Q: The target is an archaeal molybdopterin dinucleotide-binding domain-containing protein: MSSESVKVRLVSGRTLSQGRAMEKGKITQEYQDAVAICELGPKTMEALGIENGETILVKAALGKINVKAKLDKNLQEGMAFIPCGPYFNYLLDAYTQFTGMPGFKSLEATINAAPGGKILTVQEMTQKMKEEAK

The starting design is an 80-residue minibinder: SKDDAELATLFTMLVLFKQLLRMWRRELRRYEAMGPRADKDTIEALRYLVWRTKQEIKEAKELIVIVKKRRRRRRARGEN

Backbone model:
């Protein structure tokens, strides 16, 4: 059975895992594991036909990323959460990055299951953002 | 020591999360005060962020207790 595309509004914020991992450096696997995720509610996980830790594609108007799905039982249907970091920042437009928009001003996106999709490293994401900002 | 550095990080994050919680609550009150015309999607996001930030604070406090106990045990063994 193929998975379906799900519309969500993206919310972002700092997390304990992100902050603890940053102490060890932003190019470590620990940091990548902490920020290259998208948290989803149970109904969204079911609609996508995925389990915790599976790769998903998150697509917004200006970009798309592959990240790992993480279940959050307290996320409502239609809402998803991506921690502060390079993966969420890649989805933001230049106006949002310039203004420092708070993570509660949601960003529209669609999500698909992406089995076998490649999750770029933090270094690859950073380089991609620098090249596109030219 | 490693325990001291970890505690410093955890205390710094606890302060930051408490500041974020105050900010989310202020914004939530502002949007709720707009009545029926308020952006409901923003209110839902703020309610989630309030809840989530409370959980982050709780987890940080629990970790601080664990790390302090580990540090006390190591100091009692002379393992500074």
């Amino acid at each position: 059975m193929s998975s379906e595309s799900v519309k969500v509004r993206l919310v972002s914020g700092r997390t304990l895992s992100q902050g603890r991992a940053m102490e060890k450096g932003k190019i470590t696997q620990e940091y990548q594991d902490a920020v290259a995720i998208c948290e989803l509610g149970p109904k969204t996980m079911e609609a996508l036909g995925i389990e915790n830790g599976e790769t998903i594609l998150v697509k917004a108007a200006l970009g798309k990323i592959n990240v790992k799905a993480k279940l959050d039982k307290n996320l409502q249907e239609g809402m998803a959460f991506i921690p502060c970091g390079p993966y969420f920042n890649y989805l933001l437009d230049a106006y949002t990055q310039f203004t420092g928009m708070p993570g509660f001003k949601s960003l529209e996106a669609t999500i698909n299951a992406a089995p076998g999709g490649k999750i770029l490293t933090v270094q690859e994401m950073t380089q991609k953002m620098k090249e596109e900002a030219k | 020591s490693k325990d001291d550095a970890e505690l410093a990080t955890l205390f710094t994050m606890l302060v930051l999360f408490k500041q974020l919680l105050r900010m989310w609550r202020r914004e939530l009150r502002r949007y709720e005060a707009m009545g029926p015309r308020a952006d409901k999607d923003t209110i839902e996001a703020l309610r989630y962020l309030v809840w989530r930030t409370k959980q982050e604070i709780k987890e940080a406090k629990e970790l601080i207790v664990i790390v302090k106990k580990r540090r006390r045990r190591r100091r009692a063994r002379g393992e500074n």

How does it sit?

A: Two helices lie against the target. On the first, Leu10, Met13 and Phe17 cover the target's stretch from Arg14 to Arg20, and Trp24 meets target Phe104. On the second, Asp41 pairs with target Arg9, Tyr48 and Leu49 rest on hydrophobic strand residues, and Arg52 pairs with target Glu39 and Asp72. All structures and outcomes here are computed, and none has been measured.

Q: Does the first step, Met13Val, damage the interface?

A: Yes, predicted binding suffers. Methionine touches target Leu16 and Gly19, while valine keeps only Gly19, probably for lack of reach. The starting sequence remains the working design.

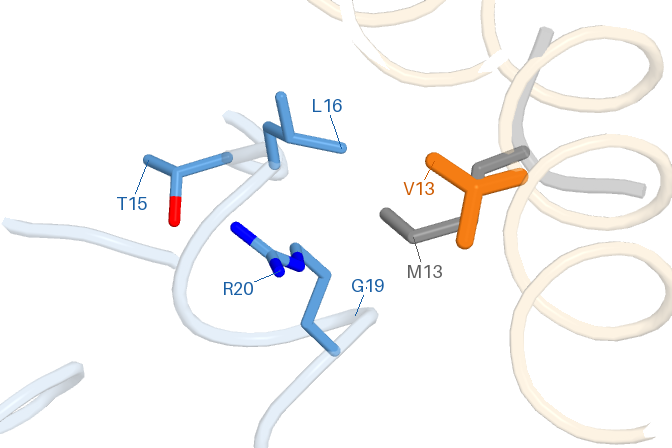
Met13Val beside target Thr15, Leu16, Gly19 and Arg20, with the old side chain gray, the new one orange and target residues blue. Throughout, dashed lines are the polar contacts of just the one model drawn; the text goes by what most predictions agree on, which may be fewer bonds.

Q: How would you describe the impact of Arg52Leu?

A: Strongly negative, most likely. Leucine cannot reproduce arginine's salt bridges to target Glu39 and Asp72. That may explain the drop, though the variant has no reliable pose to inspect.

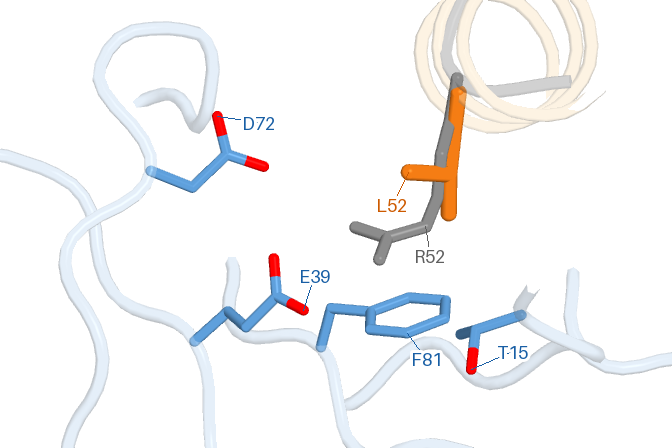
Arg52Leu laid onto the earlier pose, near target Glu39, Asp72 and Phe81.

Q: After Leu10Ser, does binding go down?

A: Yes, it is predicted to fall. Leucine lies against target Arg20, whose long stem can support nonpolar packing, while the small serine finds no lasting contact.

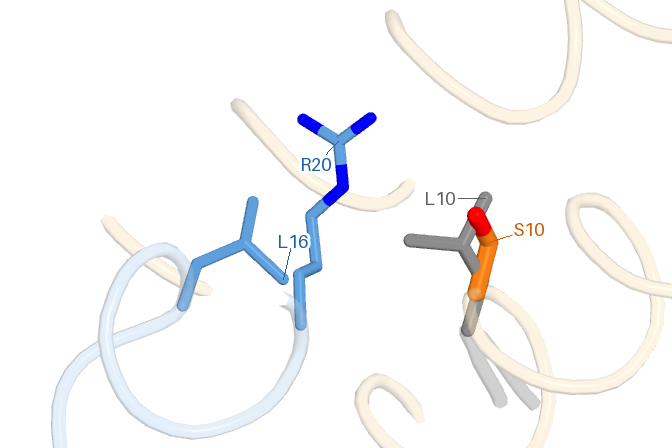
Leu10Ser beside target Leu16 and Arg20.

Q: Can you tell me whether Leu49Tyr with Arg52Ser harms the interface?

A: Yes, binding likely suffers badly, and the binder cannot be placed with confidence. Tyrosine adds bulk where leucine meets target Val11 and Phe104, and serine removes the charge facing target Glu39 and Asp72. This step cannot separate their effects.

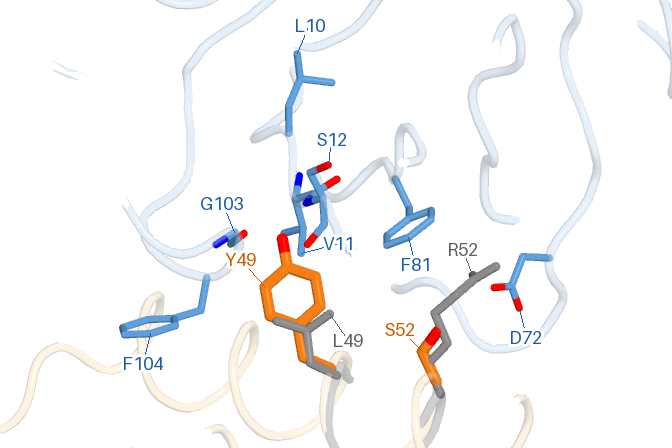
Leu49Tyr and Arg52Ser laid onto the earlier pose, near target Val11, Asp72, Phe81 and Phe104.

Q: What is the impact of Leu10His with Leu49Gln?

A: Very negative, most likely, with no dependable pose. Polar groups replace the leucines that cover target Arg20, Val11 and Phe104, so lost packing at either site could be responsible.

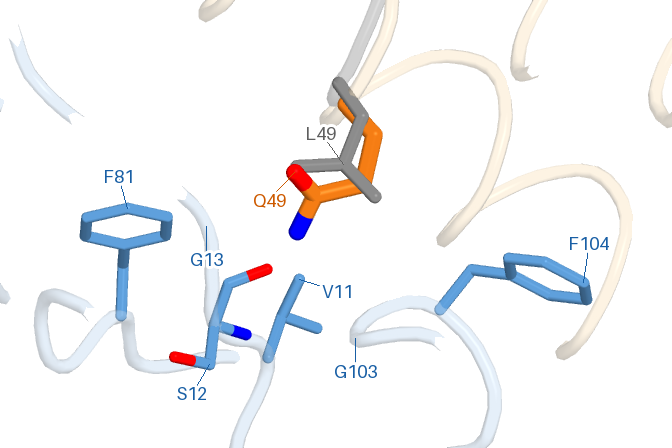
Leu49Gln laid onto the earlier pose, near target Val11, Phe81 and Phe104.

Q: Does binding drop after Glu59Trp?

A: No, it is expected to stay level. This second-helix glutamate rests on target Leu16, and tryptophan only grazes that residue, so the large ring apparently adds little useful surface. The change is not kept.

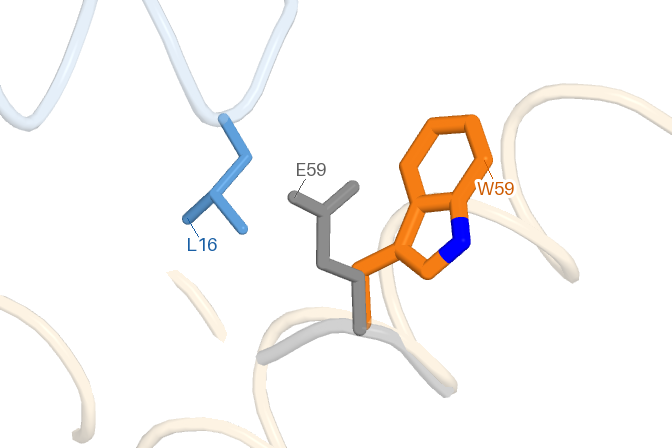
Glu59Trp beside target Leu16.

Q: Does Phe17Ile damage the interface?

A: Yes, binding likely suffers. The ring spans target Arg14, Thr15 and Leu16, and the shorter, branched isoleucine holds none of them steadily. A new salt bridge from binder Asp39 to target Arg9 does not make up the difference.

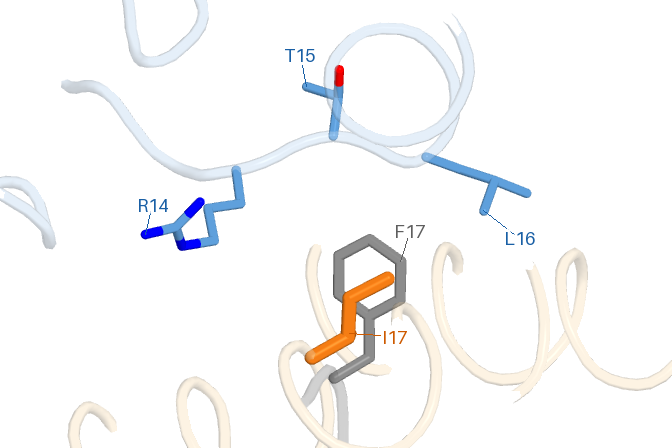
Phe17Ile beside target Arg14, Thr15 and Leu16.

Q: How would you describe the effect of Leu49Tyr alone?

A: Strongly negative, in the prediction. Tyrosine keeps target Val11 and hydrogen-bonds to the backbone of target Ser12, but both it and binder Ala45 lose target Phe104. The site may be too tight for the ring, whatever bond it adds.

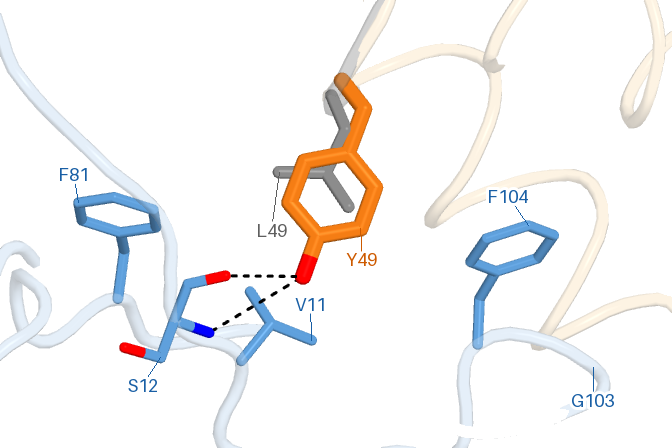
Leu49Tyr among target Val11, Ser12, Phe81 and Phe104.

Q: After Phe17Thr, does binding weaken?

A: Yes, modelled binding goes down. Threonine gives up the ring's contacts with target Arg14 through Leu16, and binder Glu59 and Ala60 also lose target Leu16. It seems too small to cover this patch.

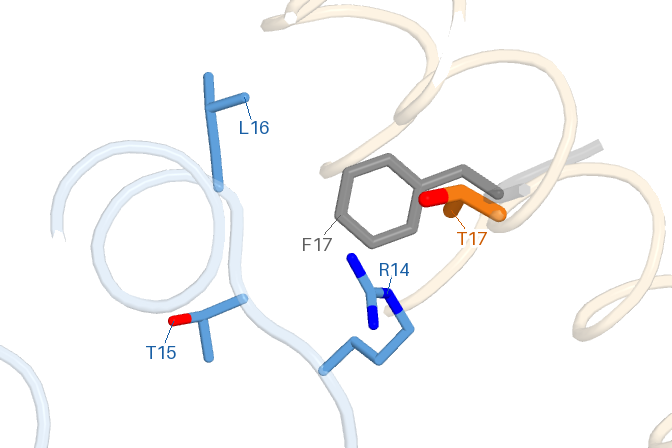
Phe17Thr beside target Arg14, Thr15 and Leu16.

Q: Would Asp41Ser hurt the interface?

A: No, binding likely holds. The salt bridge to target Arg9 becomes a hydrogen bond, while binder Asp39 and Thr42 take up that arginine, which may compensate. The working design keeps Asp41.

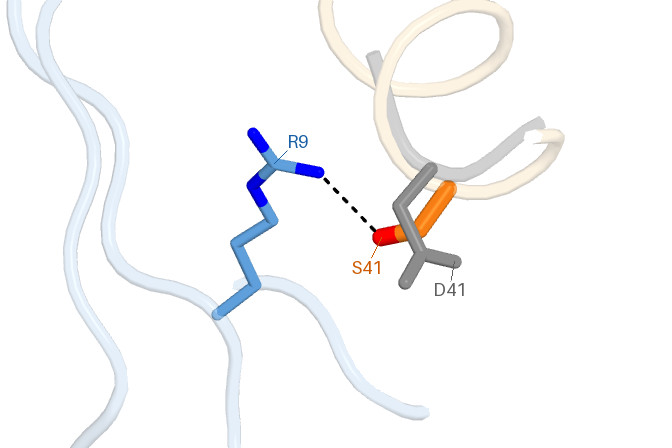
Asp41Ser beside target Arg9.

Q: What effect does Phe17Tyr have?

A: A negative one, most likely. Tyrosine hydrogen-bonds to the target backbone at Arg14 and Leu16, but stops packing against target Arg14 and Thr15. Accommodating the hydroxyl may shift the ring out of its snug position.

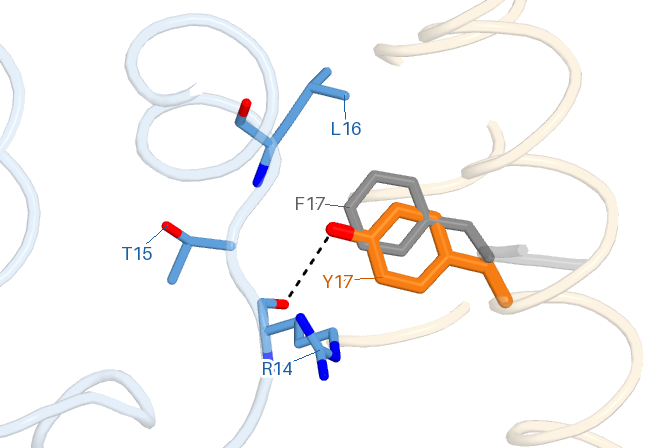
Phe17Tyr beside target Arg14, Thr15 and Leu16.

Q: With Thr9Lys and Phe17Leu together, does binding go down?

A: Yes, it is predicted to decline. Lysine loses threonine's hydrogen bond to target Glu23, and leucine only brushes target Arg14 where the ring lay broadly. Binder Leu10 also leaves target Arg20. Either change could contribute.

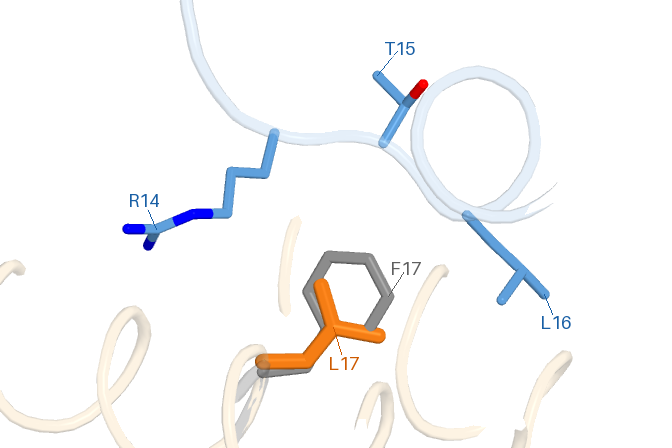
Phe17Leu beside target Arg14, Thr15 and Leu16.

Q: Do Glu44Gln and Ala45Asp together damage the interface?

A: No, they likely benefit binding. On the second helix, Glu44 simply rests against target Gln76, whereas glutamine hydrogen-bonds to target Arg9 and Gln76 and reaches Met79. Asp45 trades alanine's contact with target Phe104 for a salt bridge to Arg9, a hydrogen bond to Ser106 and packing against Val11. This polar network plausibly explains the gain, though neither change can be credited alone. Both enter the working design.

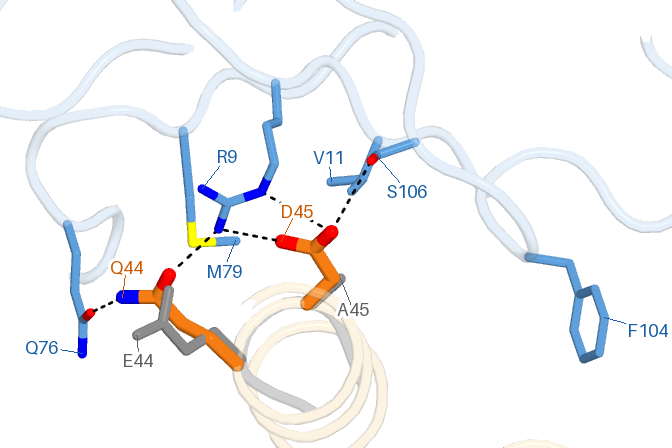
Glu44Gln and Ala45Asp among target Arg9, Val11, Gln76, Met79, Phe104 and Ser106.

Q: How would you describe the impact of Glu6Leu with Glu27Asp?

A: Negligible, most likely. On the first helix, Leu6 gives up the salt bridge to target Arg20 and just skims target Glu23. Glu27 has no stable partner in the working design, and aspartate hardly reaches target Phe104. The lost bridge seems dispensable, and neither change is kept.

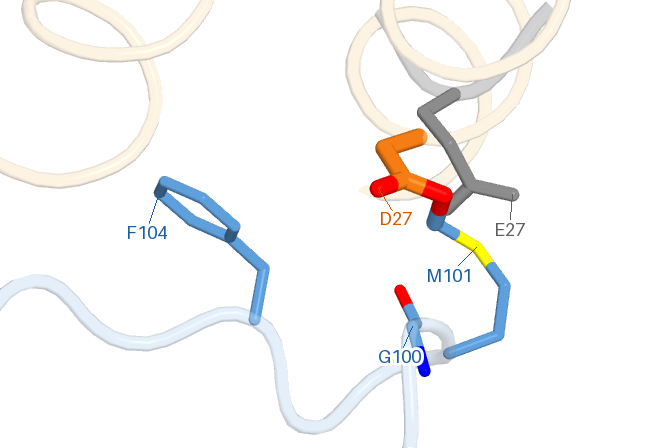
Glu27Asp near target Gly100, Met101 and Phe104.

Q: After Leu20Glu, does binding fall?

A: No, it is predicted to rise instead. This first-helix leucine lies against target Arg14. Glutamate preserves that packing and adds a hydrogen bond to the same residue's backbone, and its charge probably suits the arginine nearby. Binder Leu49 also picks up target Val11 and Phe81. Glu20 joins the working design.

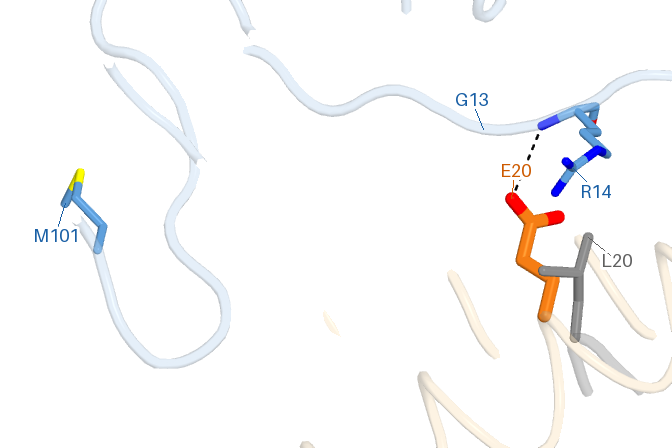
Leu20Glu beside target Gly13, Arg14 and Met101.

Q: Is Glu27Ala harmful to the interface?

A: No, binding likely holds. Glu27 now leans on target Phe104, and alanine scarcely touches it, suggesting that this contact matters little. The working design stays as it is.

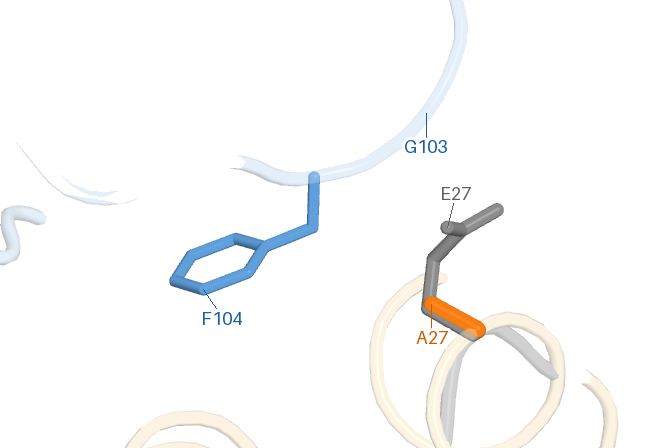
Glu27Ala near target Gly103 and Phe104.

Q: How does Asp45Tyr affect binding?

A: Negatively, most likely. Tyrosine lies against target Arg9, Val11 and Ser106, but without aspartate's salt bridge or hydrogen bond. Binder Asp41 loses its own bridge to target Arg9, so the bulky ring appears to disturb the surrounding network too.

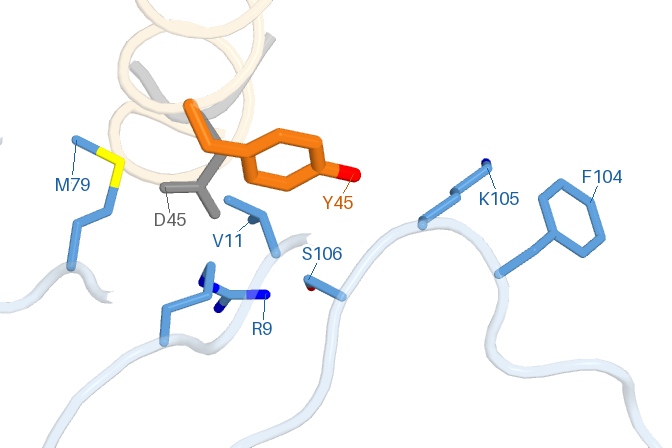
Asp45Tyr among target Arg9, Val11, Phe104 and Ser106.

Q: Does binding decrease after Asp41Glu?

A: No, computed binding stays level. The longer acid makes the same packing and salt bridge with target Arg9, so the site seems to accept either length. Asp41 stays.

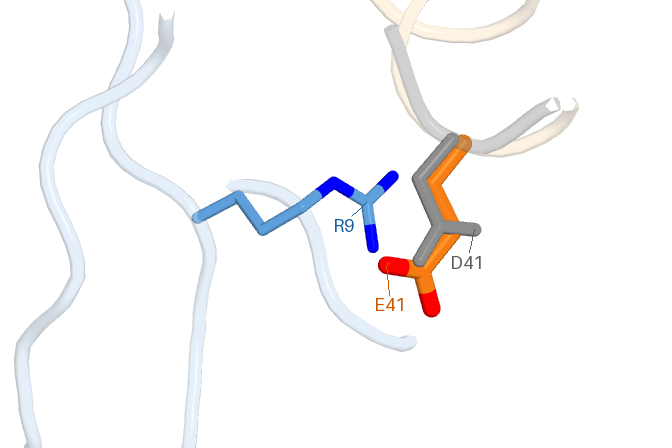
Asp41Glu beside target Arg9.

Q: Can you tell me whether Phe17Asn with Arg52Met damages the interface?

A: Yes, binding likely suffers severely. Asparagine retains only a faint touch on target Arg14. Methionine still meets target Phe81, but the salt bridges to target Glu39 and Asp72 are gone. Both losses probably matter, in unknown shares.

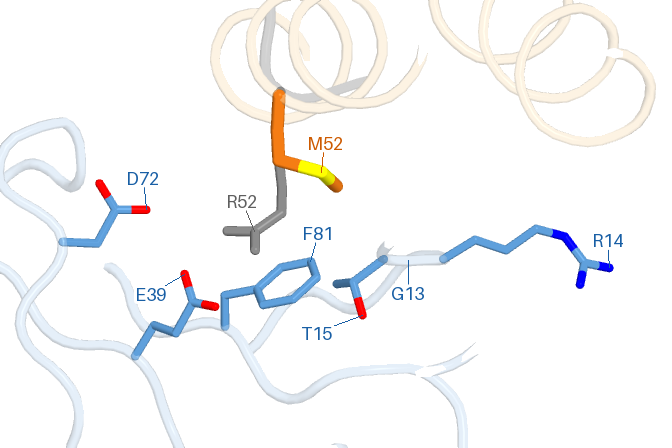
Arg52Met near target Thr15, Glu39, Asp72 and Phe81.

Q: Which design comes out best overall?

A: The one carrying Leu20Glu, Glu44Gln and Ala45Asp, which has a confidently modelled interface and is predicted to be far better than the start: SKDDAELATLFTMLVLFKQELRMWRRELRRYEAMGPRADKDTIQDLRYLVWRTKQEIKEAKELIVIVKKRRRRRRARGEN

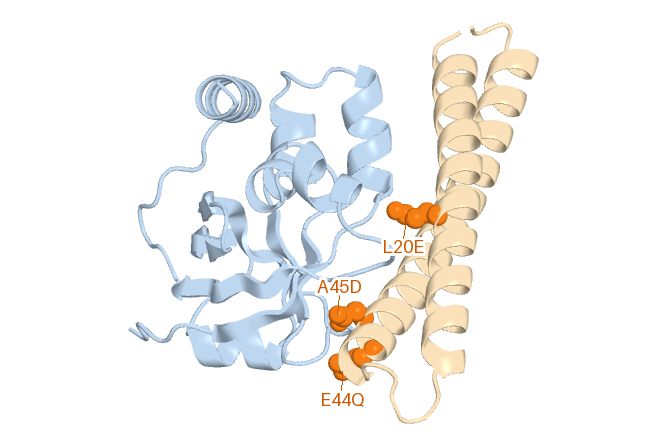
The final complex, with the target pale blue, the binder pale orange and side chains that differ from the start as orange spheres.

Q: What does this target want from a binder?

A: The predictions favor arginine at binder position 52, facing target Glu39 and Asp72, and leucine at 49, against target Val11, Phe81 and Phe104. Leucine at 52 or tyrosine at 49 is each very costly alone. On the first helix they favor phenylalanine at 17, where smaller residues and even tyrosine do worse, supported by Leu10 and Met13, both of which lose out when shortened.

They also favor polar partners for the target's arginines: binder Glu20 beside target Arg14, and binder Gln44 with Asp45 around target Arg9, where tyrosine at 45 is best avoided. Binder positions 6, 27, 41 and 59 tolerate the changes tried. An added hydrogen bond looks useful when packing survives, as at position 20, but at 17 and 49 it does not appear to repay the packing that is lost.